# Varying a minibinder against a SipL SPOCS domain-containing protein

The surface this binder covers is largely hydrophobic, formed by strands, an exposed loop and a helix. It belongs to a SipL SPOCS domain-containing protein from Erysipelotrichales.

Target sequence, possibly a single domain: MGDMMILTDHEVKTCLVYVLTPILQKYSIEIKEAHLAIHDVIELNAIVAYQDRIIDLATTFTIGYKDHKLCFDNMKGKVEYLFLQLNVVSVLQQLIHDDHFVVHNNSCYYKIDLPIQELTIEDEHLCISLKE

Starting minibinder, 86 residues: ETEYQRHIKETKNDPFFLMMANIVIANIKALSDDEKREAFRYLRDARRNEGDLRTKAQALVFLRMLRAEIIDVVGDEDEEELAAAQ

A model of the two together, with the target as the first chain:
């Protein structure tokens, strides 16, 4: 049994931004503002710039790690661009075309090798079980 | 060419706006009639924004793209608004 880490909202946000950096750089996405809260699901609210276009994001999801993939499950929420309000999964499906980032149903799978055996949410904290 | 007409031309030629608008339209097909009416009212209000000609132009272009999906659920007064958007 490997070591365990328990992360706060701020630590999860920092780690998630770091892990997603390759995708953010590939699509020239700049994070202007981001707020992450851990409840029974992860709640993320962000303002980003994509090619100088301001996009507001409000989404919820659960998070896991399995089979060399970071899994964002049961994704719900909206993207706001100008007066348009769009489904977050639909936007991801149309904008992201990468072999390591797959959208399927209401889930997103990001292929990345991490020393993680399991991710769970317990008592409003993200618990990371590390591989030995 | 008016400022309003220039914004319409720019919006019609903006591939990113058109892509985002089409994503909305694909989602609207799955909405209930009441939800479609609410989406129309929101767009109508944006189109009537006399203080922001760019937003008004964007709302017009989107309304033109959306027409086929909502024509059956709008009322008679709102059909005149759709016709004026042509």
């Amino acid at each position: 049994m490997g070591d365990m880490m328990i992360l706060t909202d701020h630590e999860v946000k920092t780690c998630l931004v770091y892990v997603l950096t390759p995708i953010l750089q590939k699509y020239s996405i700049e994070i202007k503002e981001a707020h992450l809260a851990i409840h029974d699901v992860i709640e993320l609210n962000a303002i980003v710039a994509y090619q100088d276009r301001i996009i507001d994001l409000a989404t919820t999801f659960t998070i896991g790690y399995k089979d060399h993939k970071l899994c964002f499950d049961n994704m719900k929420g909206k993207v706001e661009y100008l007066f348009l309000q769009l489904n977050v999964v639909s936007v991801l499906q149309q904008l992201i075309h990468d072999d390591h980032f797959v959208v399927h149903n209401n889930s997103c799978y990001y292929k990345i090798d991490l020393p993680i055996q399991e991710l769970t949410i317990e008592d409003e904290h993200l618990c990371i079980s590390l591989k030995e | 060419e008016t400022e309003y007409q220039r914004h319409i031309k720019e919006t019609k030629n903006d591939p990113f706006f058109l892509m985002m608008a089409n994503i909305v339209i694909a989602n609207i097909k799955a909405l209930s009639d009441d939800e479609k009416r609410e989406a129309f009212r929101y767009l109508r209000d944006a189109r009537r924004n006399e203080g922001d000609l760019r937003t008004k132009a964007q709302a017009l272009v989107f309304l033109r793209m959306l027409r086929a999906e909502i024509i059956d659920v709008v009322g008679d007064e709102d059909e005149e608004e759709l016709a004026a958007a042509q």

The binder's second helix lays Phe16, Met19, Met20, Ile23 and Val24 across the target's strands and helix. Its third and fourth helices surround Phe83 in the target's loop, and its Asp14 pairs with target Arg53.

All structures and binding effects here come from computer prediction, not from experiment. Each trial makes one or two swaps in the working design, the best-ranked binder so far, and is judged against it.

## Trial 1: Phe16 to Tyr, Met20 to Leu

Swapping Phe16 to Tyr and Met20 to Leu is predicted to be harmful. Phe16 originally nestles among target Tyr50, Arg53, Ile55 and Tyr81, while Met20 meets target Tyr81, Leu86 and Val91. The variant cannot be placed reliably, and either the added hydroxyl or leucine's branching could be responsible.

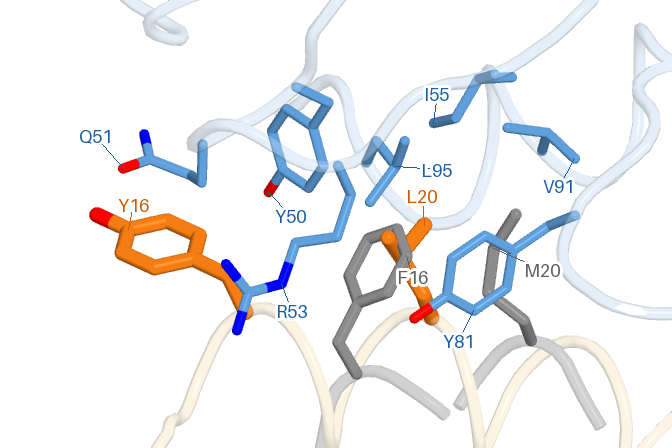
Phe16 to Tyr and Met20 to Leu near target Tyr50, Tyr81 and Val91, with old side chains gray, new ones orange and target residues blue. Here and below, any dashes link polar atoms that lie close in one sampled model; the text counts only contacts that most of the models share.

## Trial 2: Phe16 to Ser

With Phe16 to Ser, computed binding goes down sharply. No dependable arrangement emerges, probably because small, polar serine cannot replace a ring lying against the target's tyrosines.

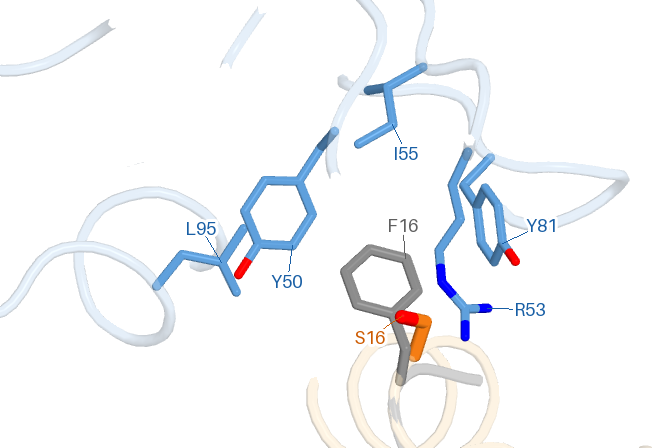
Phe16 to Ser, overlaid on the earlier pose beside target Tyr50, Arg53 and Tyr81.

## Trial 3: Asn27 to Leu

Asn27 to Leu makes the modelled interaction much weaker. Asn27, on the second helix, only grazes target Ser90, yet replacing it leaves the binder's placement uncertain. This spot may need a polar group.

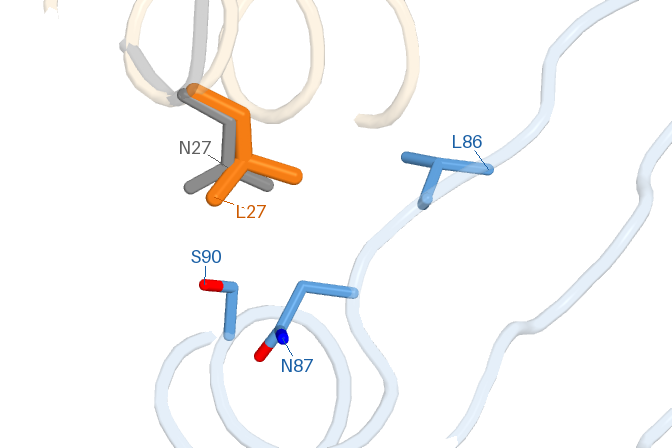
Asn27 to Leu, overlaid on the earlier pose near target Leu86, Asn87 and Ser90.

## Trial 4: Asn27 to Tyr

Predicted binding is greatly reduced by Asn27 to Tyr. The light touch on target Ser90 gives way to an unresolved complex. Tyrosine can hydrogen bond, but its rigid ring may be too bulky here.

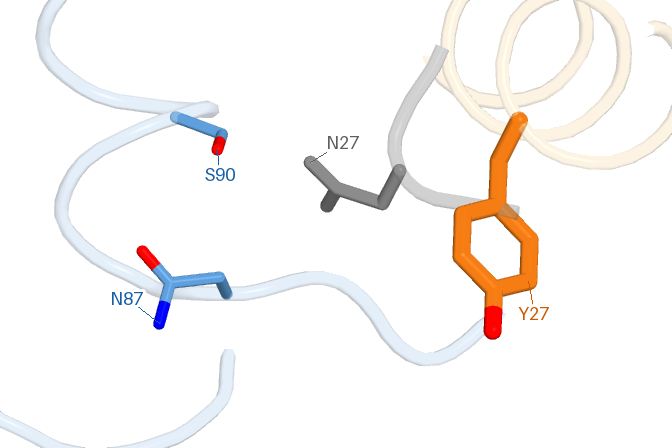
Asn27 to Tyr beside target Asn87 and Ser90.

## Trial 5: Phe16 to Gly, Asn27 to Thr

Combining Phe16 to Gly with Asn27 to Thr is predicted to be very harmful. The binder finds no clear position. Glycine removes the ring from the target's strands and may loosen the helix, while threonine adds branching near target Ser90. Their effects cannot be separated.

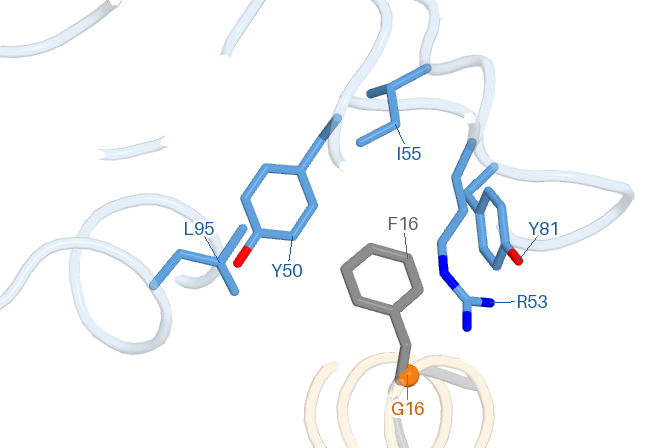
Phe16 to Gly, overlaid on the earlier pose near target Tyr50, Ile55 and Tyr81.

## Trial 6: Asn27 to Gln

With Asn27 to Gln, predicted binding is improved. Where asparagine merely brushed target Ser90, glutamine hydrogen bonds to the backbone of target Gln85 and Asn87 and rests against Leu86. One extra methylene apparently brings the same amide within reach of the strand. Gln27 joins the working design.

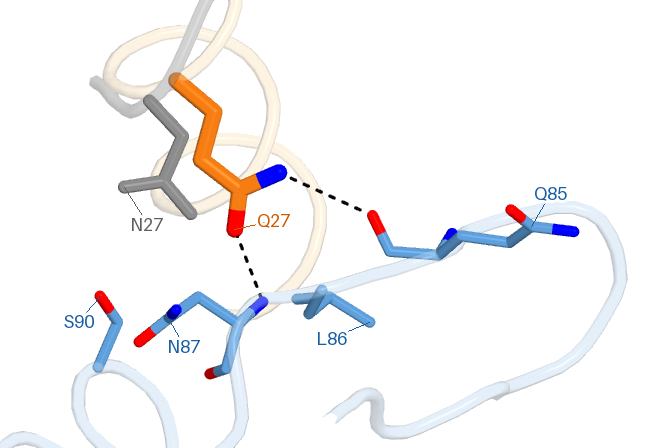
Asn27 to Gln alongside target Gln85, Leu86 and Asn87.

## Trial 7: Phe16 to Leu, Gln58 to Arg

The modelled interaction gets much weaker with Phe16 to Leu and Gln58 to Arg. Leucine offers the target's tyrosines less surface, and arginine puts a charge where Gln58, on the fourth helix, meets target Phe83. Either could matter, but there is no trustworthy complex to inspect.

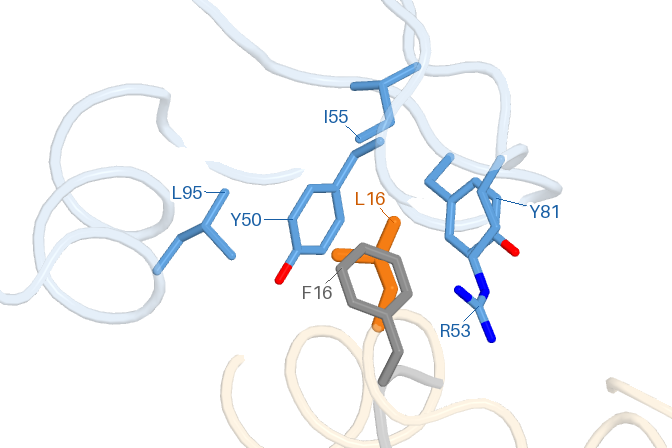
Phe16 to Leu among target Tyr50, Arg53 and Tyr81.

## Trial 8: Phe62 to Leu

Phe62 to Leu is predicted to be helpful. This fourth-helix position keeps its contact with target Phe83 but loses Leu84. Binder Ala46 and Thr55 now meet Phe83, and binder Tyr42 hydrogen bonds to its backbone, while binder Phe17 loses touch with it. The smaller side chain may let the target's loop settle differently. Leu62 is carried forward.

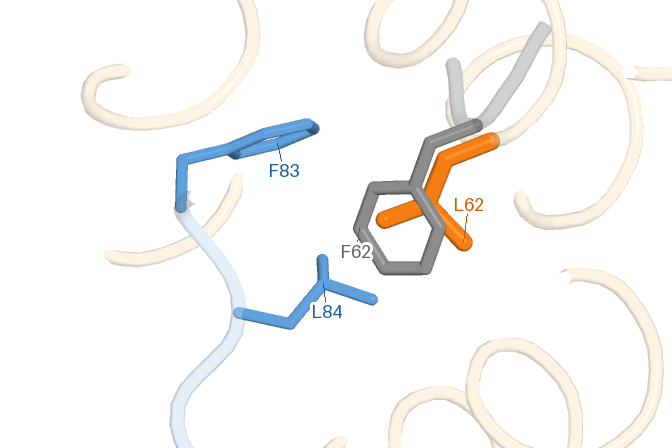
Phe62 to Leu beside target Phe83 and Leu84.

## Trial 9: Gln27 to Tyr, Ala59 to Asn

Computed binding goes down steeply with Gln27 to Tyr and Ala59 to Asn. Placement becomes unreliable. Losing Gln27's hydrogen bonds is a plausible cause, though asparagine may also fit poorly where Ala59 touched target Phe83.

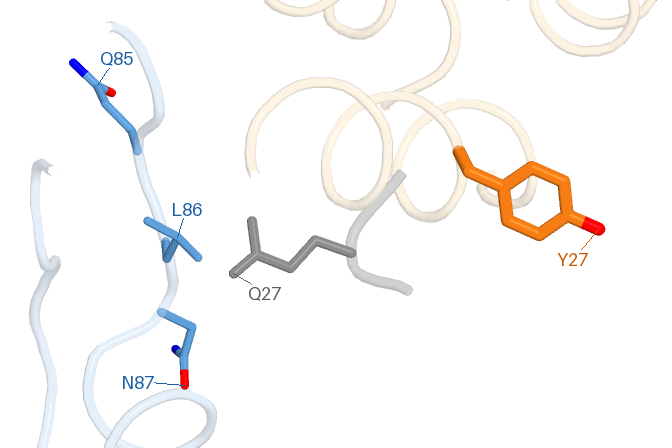
Gln27 to Tyr, overlaid on the earlier pose along target Gln85, Leu86 and Asn87.

## Trial 10: Phe16 to Leu, Met20 to Phe

Pairing Phe16 to Leu with Met20 to Phe greatly reduces predicted binding. Both original residues press on target Tyr81, and the variant has no settled fit. Moving the aromatic ring one helical turn keeps this face hydrophobic, so shape probably matters too.

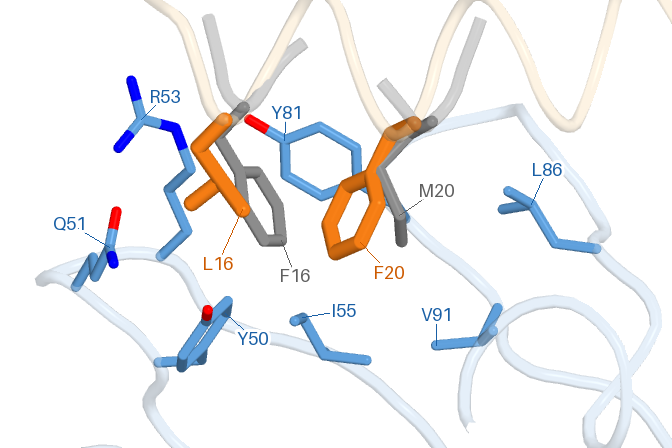
Phe16 to Leu and Met20 to Phe near target Tyr50, Tyr81 and Leu86.

## Trial 11: Asp14 to Glu

Asp14 to Glu is predicted to be very harmful. Both acids form a salt bridge from this binder loop to target Arg53, so the contacts do not explain the loss.

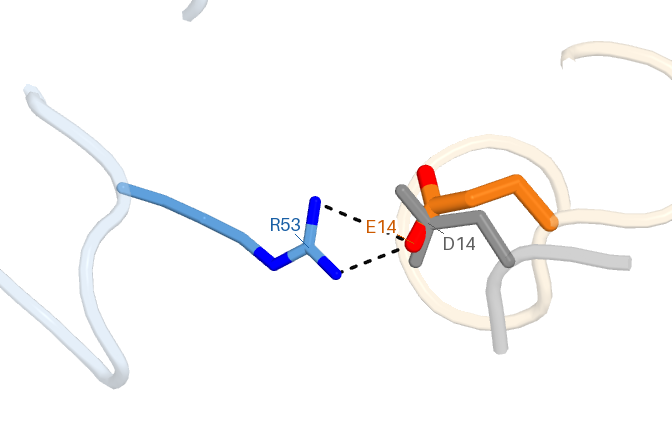
Asp14 to Glu beside target Arg53.

## Trial 12: Leu43 to His, Ala59 to Gln

The modelled interaction gets stronger with Leu43 to His and Ala59 to Gln. Both old residues touched target Phe83. Gln59 still does, whereas His43, on the third helix, makes no lasting target contact. Binder Phe17 regains Phe83, binder Leu62 reaches target Leu84, and the contacts gained in trial 8 disappear. Repacking around the loop may explain the benefit, but neither swap can be credited alone. Both are kept.

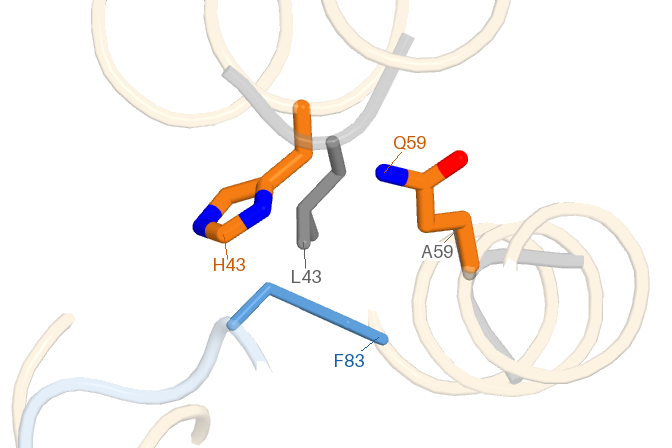
Leu43 to His and Ala59 to Gln around target Phe83.

## Trial 13: Met19 to Gln, Thr55 to Ala

After Met19 to Gln and Thr55 to Ala, computed binding goes far down. Met19 lies against target Gln94 and Leu95, which glutamine only skims, and binder Met20 shifts from target Val91 to Leu95. Binder position 55 hardly reaches target Phe83 either way. Lost packing on the target's helix seems the likelier cause, though neither swap is tested alone.

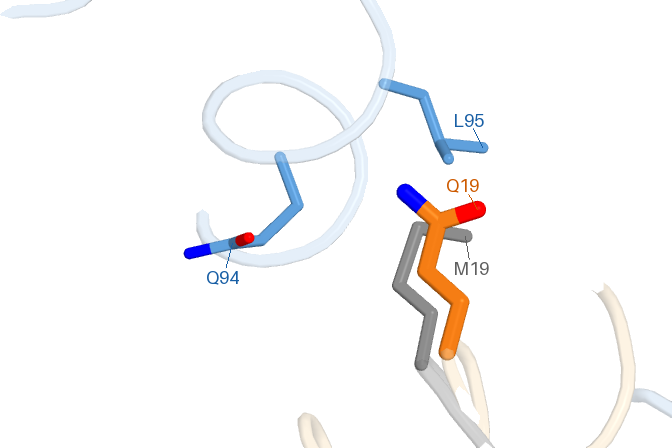
Met19 to Gln beside target Gln94 and Leu95.

## Trial 14: Gln58 to Phe

Predicted binding is strongly reduced by Gln58 to Phe. The ring keeps target Phe83 and adds Tyr81 and Leu82, while binder Phe16 gains target Ile55. However, binder Phe17 loses Leu82 and Phe83, binder Gln27 loses target Leu86, and binder Arg54 approaches the like-charged target Arg53. Displaced neighbours and repulsion may outweigh the new packing.

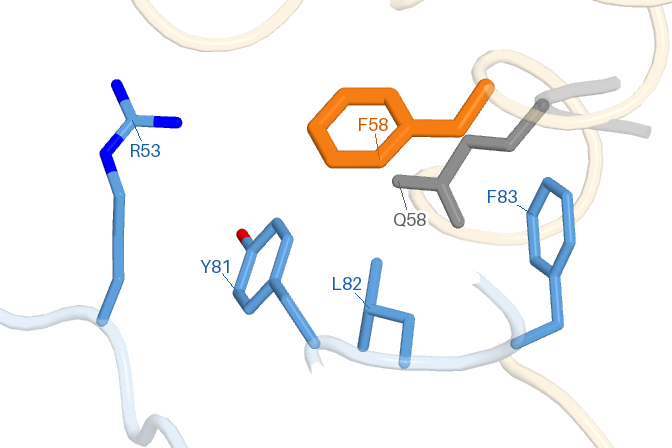
Gln58 to Phe with target Arg53, Tyr81, Leu82 and Phe83.

## Trial 15: Met20 to Asn

Met20 to Asn leaves the modelled interaction much weaker. No convincing complex forms. A short, polar amide probably suits target Tyr81, Leu86 and Val91 far less than methionine's flexible, nonpolar chain.

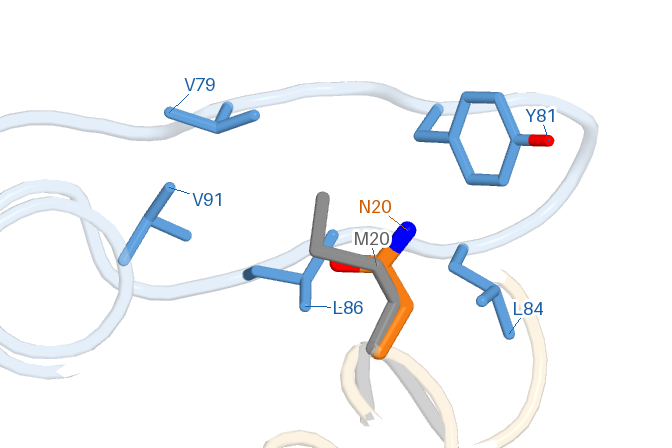
Met20 to Asn, overlaid on the earlier pose near target Tyr81, Leu86 and Val91.

## Trial 16: Val24 to Gly, Leu62 to Phe

Computed binding goes up with Val24 to Gly and Leu62 to Phe. Valine rested on target Leu84 and Leu86, whereas glycine scarcely reaches Leu86. The restored Phe62 meets target Phe83 and Leu84, just as leucine did. These contacts do not account for the gain, which belongs to the pair. Both swaps enter the working design.

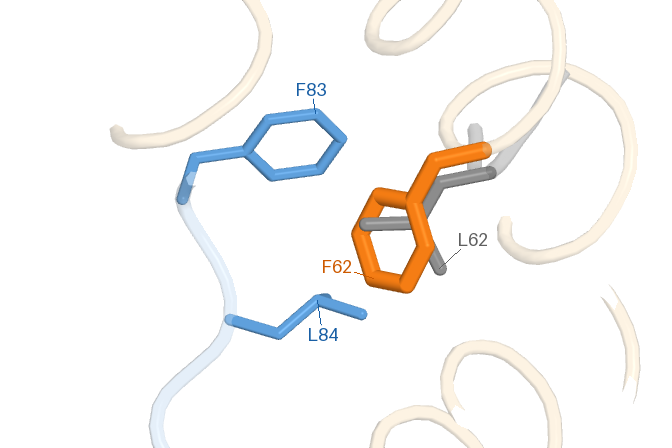
Leu62 to Phe beside target Phe83 and Leu84.

## Trial 17: Gly24 to Gln

With Gly24 to Gln, predicted binding is essentially unchanged. Glutamine replaces a faint contact with packing against target Leu84 and Leu86 and a hydrogen bond to the Gln85 backbone. The cost of immobilizing and dehydrating it may cancel those gains. Gly24 stays.

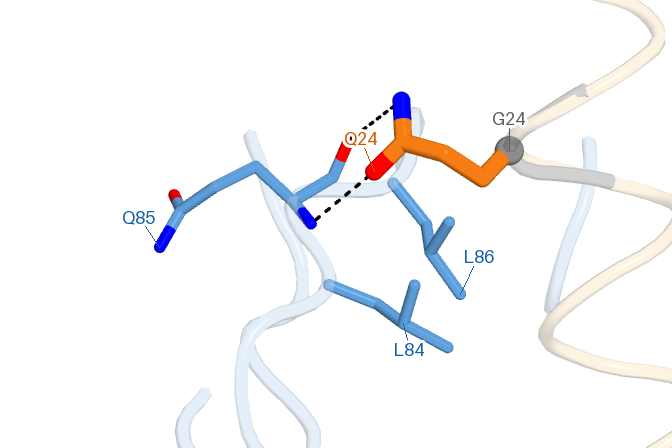
Gly24 to Gln alongside target Leu84, Gln85 and Leu86.

## The final design

The best design overall comes from trial 16, with predicted binding greatly improved over the start. It carries Val24 to Gly, Asn27 to Gln, Leu43 to His and Ala59 to Gln, and its interface is confidently modelled.

Final sequence: ETEYQRHIKETKNDPFFLMMANIGIAQIKALSDDEKREAFRYHRDARRNEGDLRTKAQQLVFLRMLRAEIIDVVGDEDEEELAAAQ

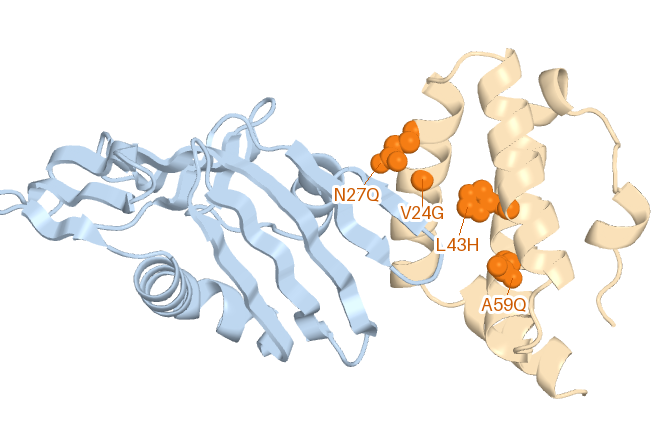
The final complex, with the target pale blue, the binder pale orange and side chains that differ from the start as orange spheres.

## What this target wants

The predictions favor a hydrophobic binder helix, with aromatic Phe16 against target Tyr50 and Tyr81, flexible Met19 against Leu95, and Met20 and the unvaried Ile23 against Leu86 and Val91. Two polar binder residues flank this face, and length appears to matter for both: Asp14 for target Arg53, and Gln27 for the backbone of target Gln85 and Asn87.

Around target Phe83, the favored binder combination is Phe17, Gln58, Gln59 and Phe62, although leucine also serves at 62. Binder positions 24 and 43 seem to need little direct contact.

The predictions argue against smaller side chains at binder position 16, polar ones at 20 and probably 19, leucine or tyrosine at 27, glutamate at 14 and phenylalanine at 58. Extra contacts alone do not ensure better predicted binding, especially when neighbours lose theirs.